# Fitting a nanobody to the ParE toxin

How can one binder suit a surface that mixes greasy and charged side chains? The site on ParE, the toxin of the parDE type II toxin-antitoxin system from Maricaulis, is mostly helical, with leucines lying among acids and arginines. Covering a leucine is generally favorable, whereas burying a charge without a partner is costly.

Target sequence: MFQLVLTRPALDDLDHIARYIYTETGSIAAAQGFLEKLLARSRSMAASPFELGRPREELGPGIRSSVVGNYLIMTRYQGDVLLVLRYVEGHRALAHLLDEPPDP

Starting nanobody: QVQLVESGGGLVQAGGSLRLSCAASGITSDLLWMGWYRQAPGKERELVAGIFTSSGSTYYADSVKGRFTISRDNAKNTVYLQMNSLKPEDTAVYYCAAWFVNLPNPLYWGQGTQVTVSS

Computed backbone of the complex, before any changes:
């Protein structure tokens, strides 16, 4: 079992996602419903005795990702803590994170 | 445990103002969002206004934009709803709600405070 901790960037991501959904749908209920999917998955991961998510060592030591809809939950396990680093839009966000400058 | 305590409701004439307060206590470090819902007799509970604790971003129902303002006192985990230019249609029980990240229930509710706007 792990203690769930959200970083400031992760909390800012949730705010941004909620605002995006509200702007697209006109529905606060839709925004709340989706954020709860992300948060419920995060809580479920912390309740697991196992480290969950796909390893993403290319992004840093211990970083893992888990899919929820079109979004990824980026995490790091540190001792008894499951740290949520980011909530990001799926494949587009991964490609962006893995992109290197065309020429240094 | 988590408690939400509302205050500030009452009877007011149309065109008047009221300020509602809601103080959250208990496990407040996981507080993501606070807001106000209202429920008139025979109607469903509806979101009126909300605020995210991280960014301070606010949301308003169309029916209250320009008349109501939500704000937060960072030092006390307290949210306020300033209600101006009140109309009889604003008559309802107003409920404070809070969204805590680590708790099993997505929203926690206060007991409600009555707002009555007479013509």
């Amino acid at each position: 079992m792990f203690q769930l901790v959200l970083t400031r960037p992760a909390l800012d991501d949730l705010d941004h996602i909620a605002r995006y959904i509200y702007t697209e749908t006109g529905s606060i209920a839709a925004a709340q419903g989706f954020l709860e999917k992300l948060l419920a998955r995060s809580r479920s991961m912390a309740a697991s005795p196992f480290e969950l998510g796909r390893p993403r060592e290319e992004l840093g030591p211990g970083i893992r990702s888990s899919v929820v809809g079109n979004y990824l939950i980026m995490t790091r396990y540190q001792g008894d803590v499951l740290l949520v680093l980011r909530y990001v839009e799926g494949h587009r966000a991964l490609a962006h994170l893995l992109d290197e400058p065309p020429d240094p | 445990q988590v408690q939400l305590v509302e205050s500030g409701g009452g009877l007011v004439q149309a065109g008047g103002s009221l300020r509602l307060s809601c103080a959250a206590s208990g496990i407040t470090s996981d507080l993501l969002w606070m807001g106000w819902y209202r429920q008139a007799p025979g109607k469903e509970r509806e979101l009126v206004a909300g605020i995210f604790t991280s960014s301070g971003s606010t949301y308003y129902a169309d029916s209250v934009k320009g008349r109501f303002t939500i704000s937060r006192d960072n030092a006390k985990n307290t949210v306020y709803l300033q209600m101006n230019s009140l109309k009889p249609e604003d008559t309802a029980v107003y409920y404070c709600a809070a969204w805590f990240v680590n708790l099993p229930n997505p929203l926690y509710w206060g007991q409600g405070t009555q707002v009555t706007v007479s013509s």

All structures and binding outcomes here come from computed predictions, not experiments. Numbering is sequential along each chain rather than by an antibody scheme. Each candidate edits the nanobody and is compared with the baseline, the best design so far.

## Candidate 1: Trp33Met

Problem: What does Trp33Met do in CDR1?

Solution: The modelled interaction is essentially unchanged, so the baseline stays. Tryptophan only grazes target Gln32, and methionine finds no lasting partner. Binder Ser54 loses its hydrogen bond to target Asp12, while some packing appears elsewhere.

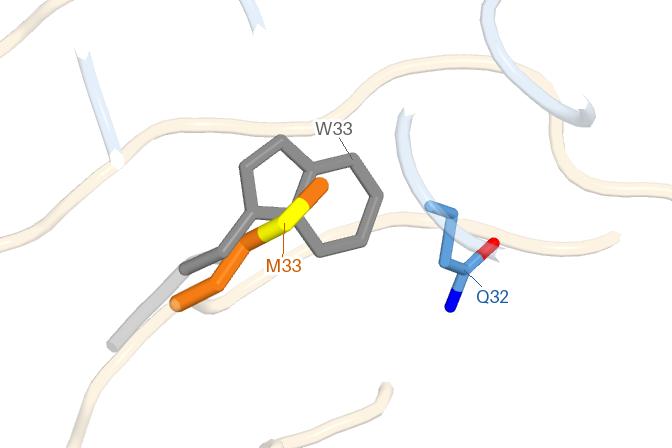
Trp33Met beside target Gln32, with the old side chain gray, the new one orange and target residues blue. Here and below, any dashes link polar atoms that lie close in one sampled model; only those that persist from model to model count as bonds in the text.

## Candidate 2: Asn102Gln

Problem: Does the extra methylene of Asn102Gln matter in CDR3?

Solution: It is expected to help, and Gln102 joins the baseline. Both amides hydrogen-bond to the backbone of target Leu4, on a strand, but glutamine also packs against that residue. Its longer reach probably adds contact without sacrificing the bond.

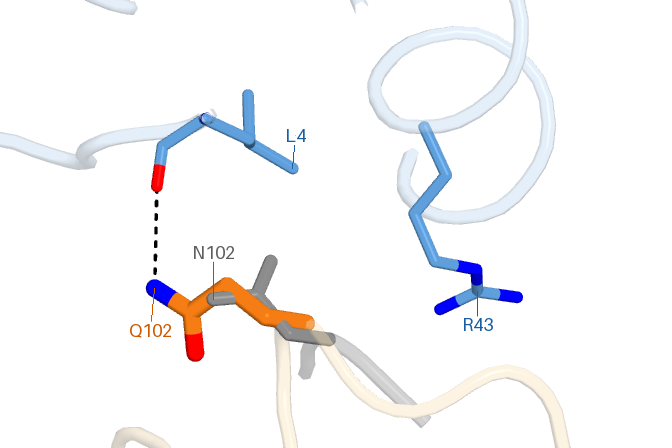
Asn102Gln with target Leu4 and Arg43.

## Candidate 3: Leu32Val/Phe52Tyr

Problem: How does Leu32Val/Phe52Tyr, spanning CDR1 and CDR2, fare?

Solution: It scores far below the baseline. Binder Leu32 had rested on target Leu14, and Phe52 on target Asp15, Ala18 and Leu35. The candidate cannot be placed reliably, and we cannot tell whether the shorter chain, the added hydroxyl or both are responsible.

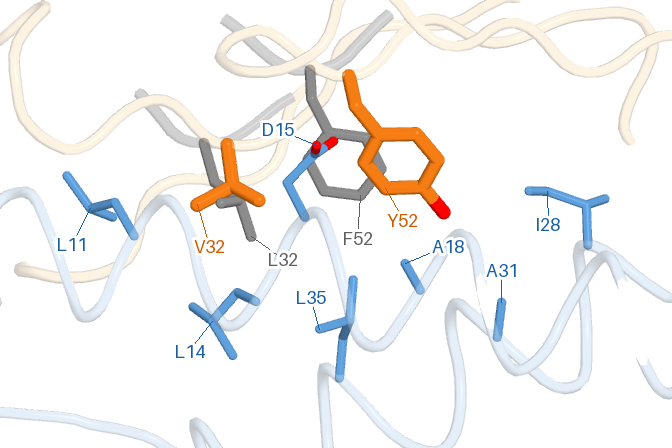
Leu32Val/Phe52Tyr with target residues including Leu14, Asp15, Ala18 and Leu35.

## Candidate 4: Phe52Ile

Problem: Can Phe52Ile substitute a branched chain for this CDR2 ring?

Solution: The calculation disfavors it. Isoleucine keeps the contact with target Asp15 but loses Ala18 and Leu35, and binder Leu32 leaves target Leu14. The broad ring apparently spans helical surface that isoleucine cannot.

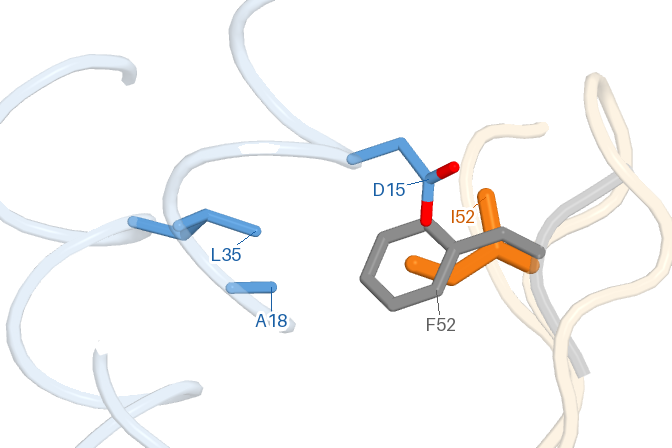
Phe52Ile with target Asp15, Ala18 and Leu35.

## Candidate 5: Phe100Ala

Problem: What follows when Phe100Ala trims a CDR3 side chain?

Solution: The modelled interaction gets much weaker. Phe100 only brushes target Arg43, and alanine has no stable contact. Yet binder Trp99 loses target Leu39, and Val101 loses its backbone hydrogen bond to target Arg43. The ring may hold its neighbors in position.

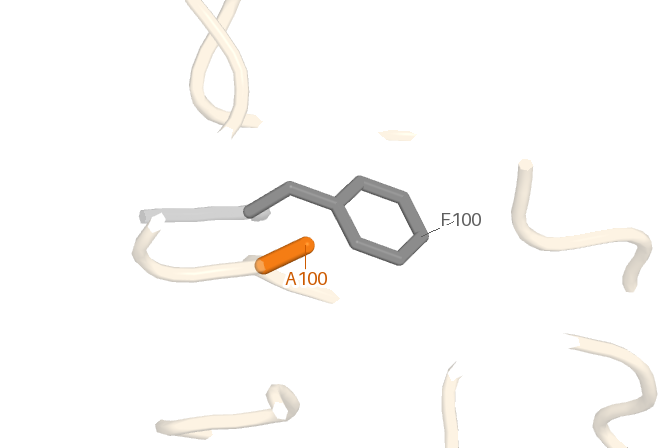
Phe100Ala, with no target residue near enough to draw.

## Candidate 6: Leu103Asn

Problem: Does CDR3 benefit from the polar edit Leu103Asn?

Solution: It is expected to hurt. Where leucine skimmed target Arg43, asparagine bonds to it through its backbone. However, binder Ser57 and Tyr59 lose hydrogen bonds to target Asp15, and Gln102 stops packing against target Leu4. These losses seem to outweigh the gain.

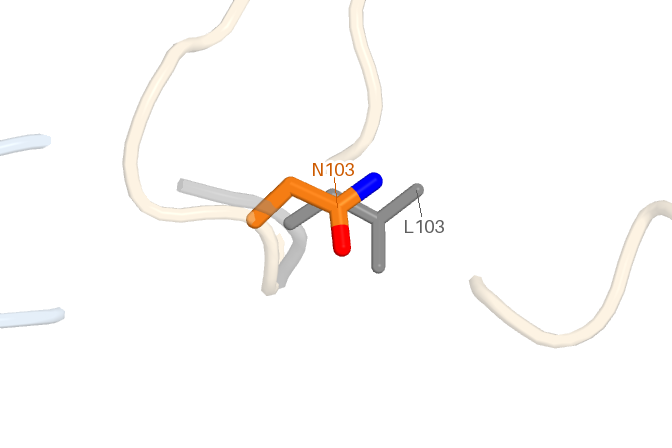
Leu103Asn, with no target residue within drawing range.

## Candidate 7: Gln102Phe

Problem: What happens when Gln102Phe brings a ring to this CDR3 position?

Solution: It is predicted to be very harmful. No dependable binding arrangement emerges. Phenylalanine cannot make glutamine's side-chain hydrogen bond to the backbone of target Leu4, and its bulk may also fit poorly.

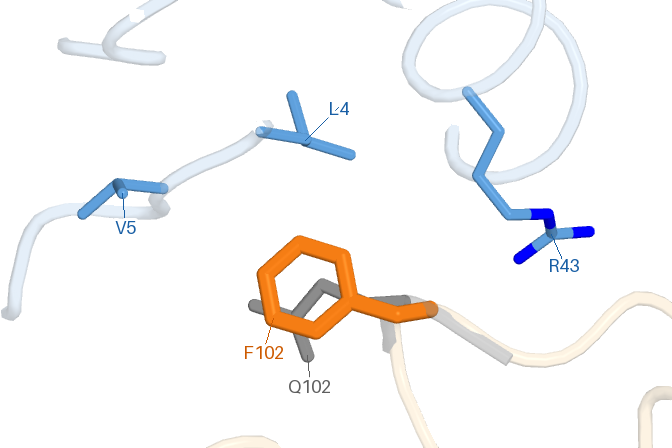
Gln102Phe with target Leu4, Val5 and Arg43.

## Candidate 8: Tyr59Ser

Problem: Is the hydroxyl that Tyr59Ser retains in CDR2 enough?

Solution: The candidate scores far below the baseline. Tyrosine packs against target Ala18, Arg19, Tyr22 and Ile28, and hydrogen-bonds to target Asp15 and the Arg19 backbone. Serine maintains none of this, presumably because the ring supplies both surface and reach.

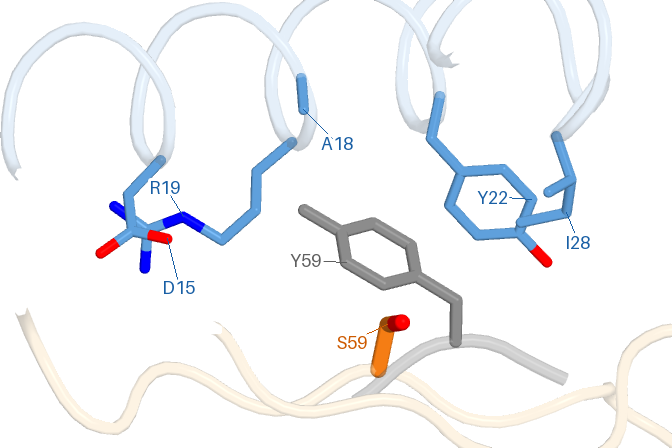
Tyr59Ser with target Asp15, Ala18, Arg19, Tyr22 and Ile28.

## Candidate 9: Gln102Asp

Problem: How does Gln102Asp, an acid in CDR3, compare?

Solution: The calculation strongly disfavors it. Glutamine's bond and packing with target Leu4 dwindle to a glancing touch, and binder Pro106 leaves target Glu36. Asparagine and glutamine can donate a hydrogen bond, whereas aspartate and phenylalanine cannot, so a donor is probably needed here.

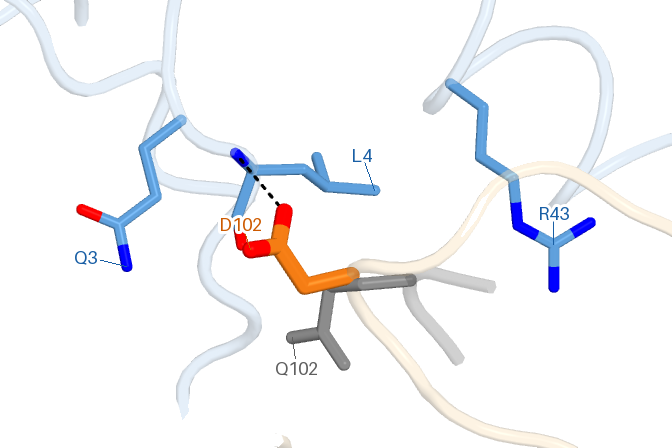
Gln102Asp with target Gln3, Leu4 and Arg43.

## Candidate 10: Trp33Met

Problem: What does Trp33Met do in CDR1 with Gln102 present?

Solution: This time the modelled interaction gets stronger, and Met33 enters the baseline. Tryptophan's faint touch on target Gln32 again goes unreplaced. Binder Phe52 takes over target Leu14 from Leu32, Pro106 shifts from target Glu36 to Arg43, and Ser54 releases target Asp12. These trades do not clearly explain the gain.

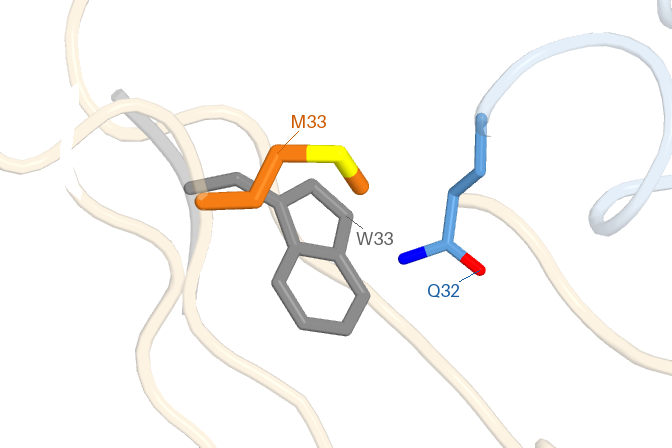
Trp33Met beside target Gln32.

## Candidate 11: Ser57Asn/Trp99Leu

Problem: What comes of editing CDR2 and CDR3 with Ser57Asn/Trp99Leu?

Solution: The pair is predicted to be harmful. Asn57 preserves serine's hydrogen bond to target Asp15 and adds packing on Asp15 and Arg19. Trp99 had covered target Gln32, Leu35, Glu36 and Leu39 and hydrogen-bonded to Glu36, while leucine retains only Leu39. That loss looks costly, but neither edit is tested alone.

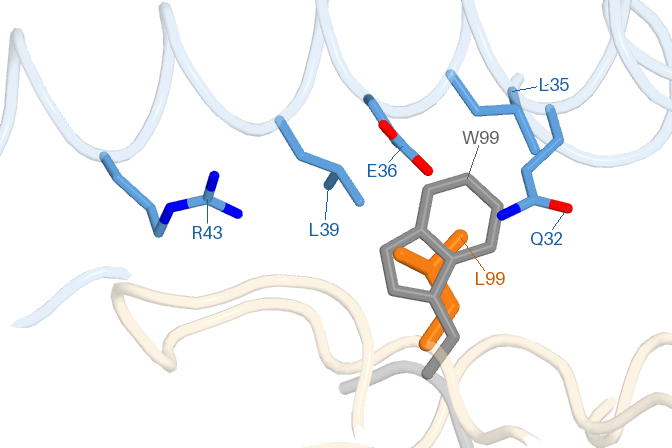
Trp99Leu with target Gln32, Leu35, Glu36, Leu39 and Arg43.

## Candidate 12: Phe100Asp

Problem: How does Phe100Asp, with its negative charge, affect CDR3?

Solution: The modelled interaction becomes much weaker. In this baseline, Phe100 hydrogen-bonds through its backbone to target Arg43. Aspartate loses that bond and forms no salt bridge in its place. As with alanine, removing the ring may unsettle the loop.

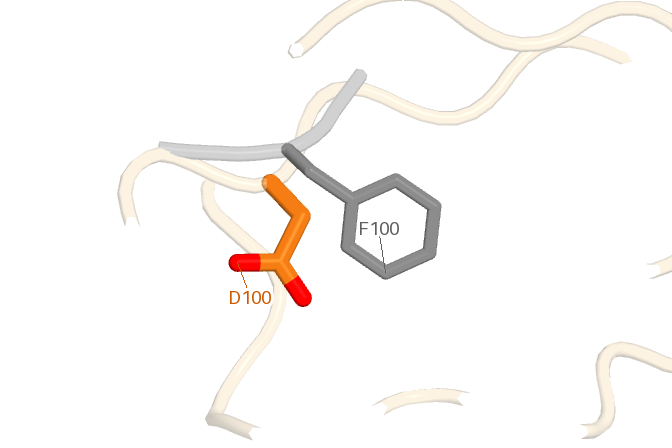
Phe100Asp, with no target residue close enough to show.

## Candidate 13: Ser54Arg/Trp99Leu

Problem: What comes of editing CDR2 and CDR3 with Ser54Arg/Trp99Leu?

Solution: The calculation favors the pair, and both edits enter the baseline. Ser54 had a backbone hydrogen bond to target Arg8. Arg54 sits near that like charge, but forms a salt bridge with target Asp12, packs against Leu11 and Asp15, and bonds to Asp15 through its backbone. Leu99 keeps only target Gln32 of tryptophan's partners. Binder Asp30, Leu32 and Met33 gain packing on target Leu11, Leu14 and Ile28, respectively.

Since Leu99 also appears in the disfavored candidate 11, arginine's fit to the acidic helix is the likelier source of the gain, though it is never tested alone.

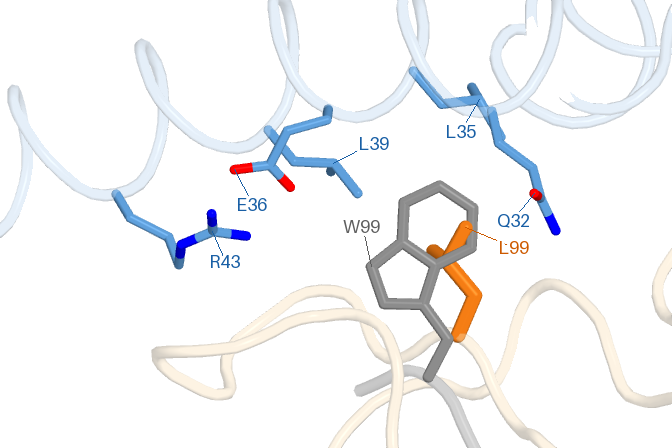
Trp99Leu with target Gln32, Leu35, Glu36, Leu39 and Arg43.

## Candidate 14: Tyr59Arg

Problem: Does Tyr59Arg suit CDR2?

Solution: It is expected to hurt considerably. Arginine retains tyrosine's packing against target Tyr22 and Ile28 and adds a hydrogen bond to target Gln32. But binder framework residue Tyr37 loses its own bond to Gln32, and Asp30 and Met33 lose packing. Taken with serine, this suggests the patch prefers an aromatic ring.

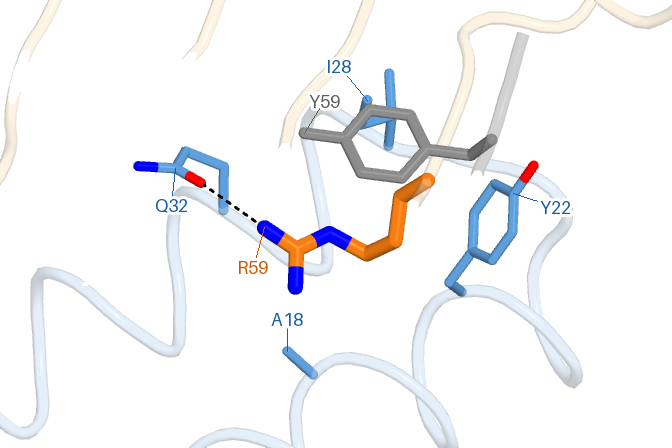
Tyr59Arg with target Ala18, Tyr22, Ile28 and Gln32.

## Candidate 15: Phe52Ile

Problem: How does Phe52Ile fare in CDR2 of the current baseline?

Solution: It scores far below it. The ring now lies against target Ala18, Arg19, Tyr22 and Ile28, while isoleucine reaches only Asp15. Binder Arg54 also loses its hold on target Asp15. Again, hydrophobicity alone seems insufficient.

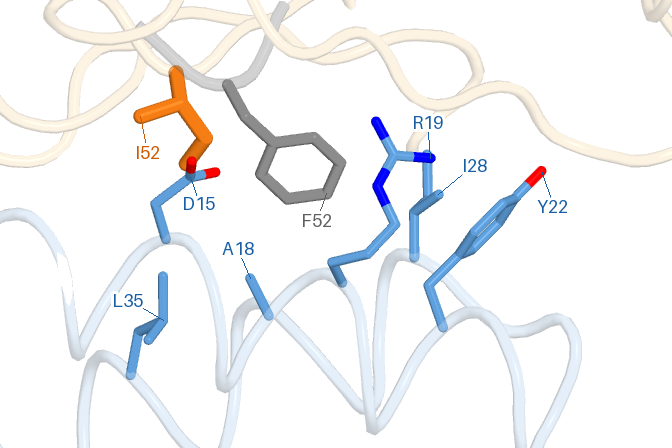
Phe52Ile with target residues including Asp15, Ala18, Arg19, Tyr22 and Ile28.

## Candidate 16: Leu32Phe

Problem: What does the larger side chain of Leu32Phe do in CDR1?

Solution: The edit is strongly disfavored by the calculation. Leucine sits against target Leu14, but with phenylalanine the complex has no trustworthy placement. A rigid ring may not fit this space.

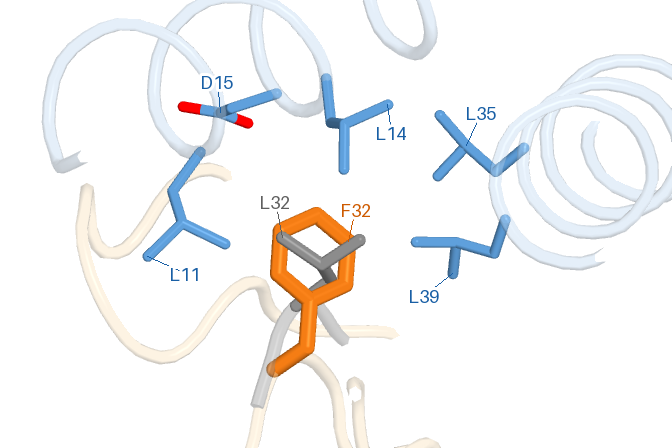
Leu32Phe with target Leu11, Leu14, Asp15, Leu35 and Leu39.

## Candidate 17: Asp30Leu/Phe100Arg

Problem: How does Asp30Leu/Phe100Arg, in CDR1 and CDR3, compare?

Solution: The modelled interaction gets weaker. Leu30 packs against target Leu11, as aspartate did. Arg100 grazes target Leu39 but drops phenylalanine's light touch on Arg43, and binder Gln102 loses its bond and packing with target Leu4. A disturbed CDR3 would fit the other position 100 results, but the two edits cannot be separated.

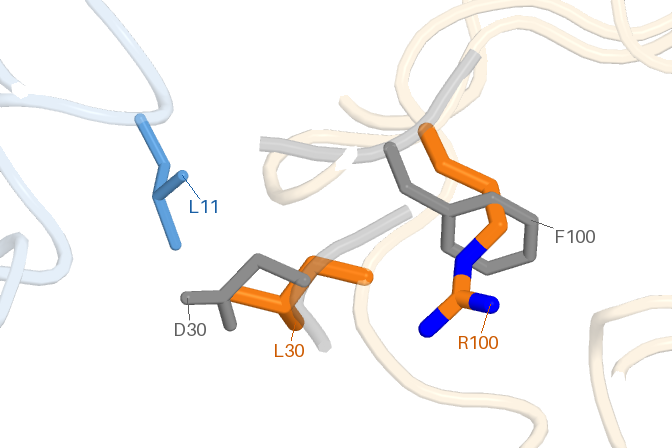
Asp30Leu/Phe100Arg with target Leu11.

## Candidate 18: Met33His

Problem: What is the effect of Met33His in CDR1?

Solution: It is predicted to be very harmful. Methionine now packs against target Ile28 and Gln32, whereas histidine keeps no consistent contact. A flexible, nonpolar chain probably settles here more readily than a polar ring.

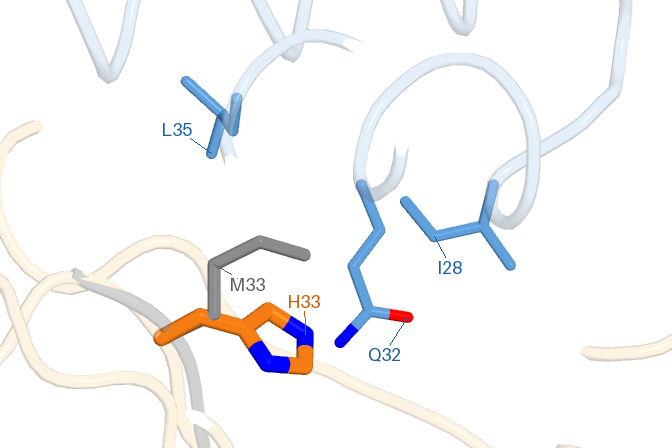
Met33His with target Ile28, Gln32 and Leu35.

## Candidate 19: Leu32Met

Problem: Does the unbranched chain of Leu32Met suit CDR1?

Solution: It scores below the baseline. Methionine keeps target Leu14 and adds Leu11 and Asp15, yet binder Gln102 loses its bond and packing with target Leu4. The local gain may shift the binder at the expense of that distant contact.

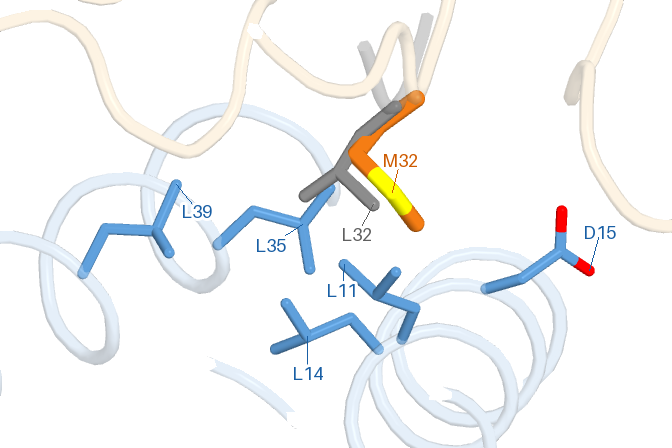
Leu32Met with target Leu11, Leu14, Asp15, Leu35 and Leu39.

## The resulting design

Candidate 13 is the best overall. Carrying Trp33Met/Ser54Arg/Trp99Leu/Asn102Gln, it scores far above the starting nanobody, with a confidently predicted interface.

Final sequence: QVQLVESGGGLVQAGGSLRLSCAASGITSDLLMMGWYRQAPGKERELVAGIFTRSGSTYYADSVKGRFTISRDNAKNTVYLQMNSLKPEDTAVYYCAALFVQLPNPLYWGQGTQVTVSS

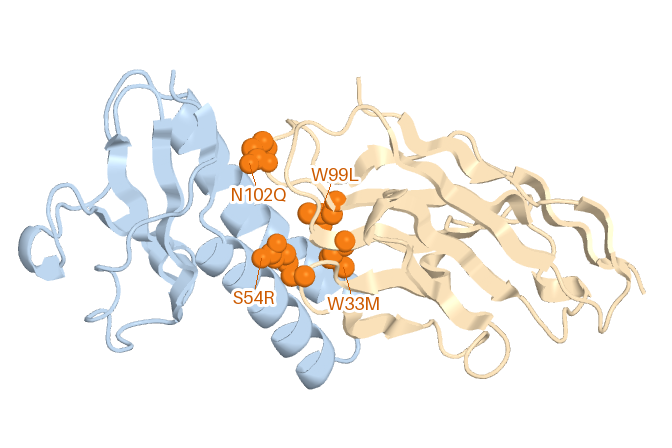
The final complex, with the target pale blue, the binder pale orange and side chains that differ from the start as orange spheres.

## What this target wants

Along the helices, the predictions favor aromatic rings at binder positions 52 and 59, covering target Tyr22 and Ile28, with leucine at 32 against target Leu14 and methionine at 33 against target Ile28 and Gln32. Arginine at 54, favored together with leucine at 99, pairs with target Asp12. Binder Ser55 and Tyr37 supply hydrogen bonds to target Asp15 and Gln32, respectively.

At the strand, they favor a neutral amide at binder position 102, preferably glutamine, bonding to the target Leu4 backbone. Binder Val101 covers target Leu6 and Leu39, and Phe100 and Leu103 appear worth keeping despite little direct contact.

The calculations argue against removing the rings at binder positions 52, 59 or 100, placing phenylalanine or methionine at 32, histidine at 33, or an acid or ring at 102. They also caution against gaining a local contact while an established one elsewhere is lost.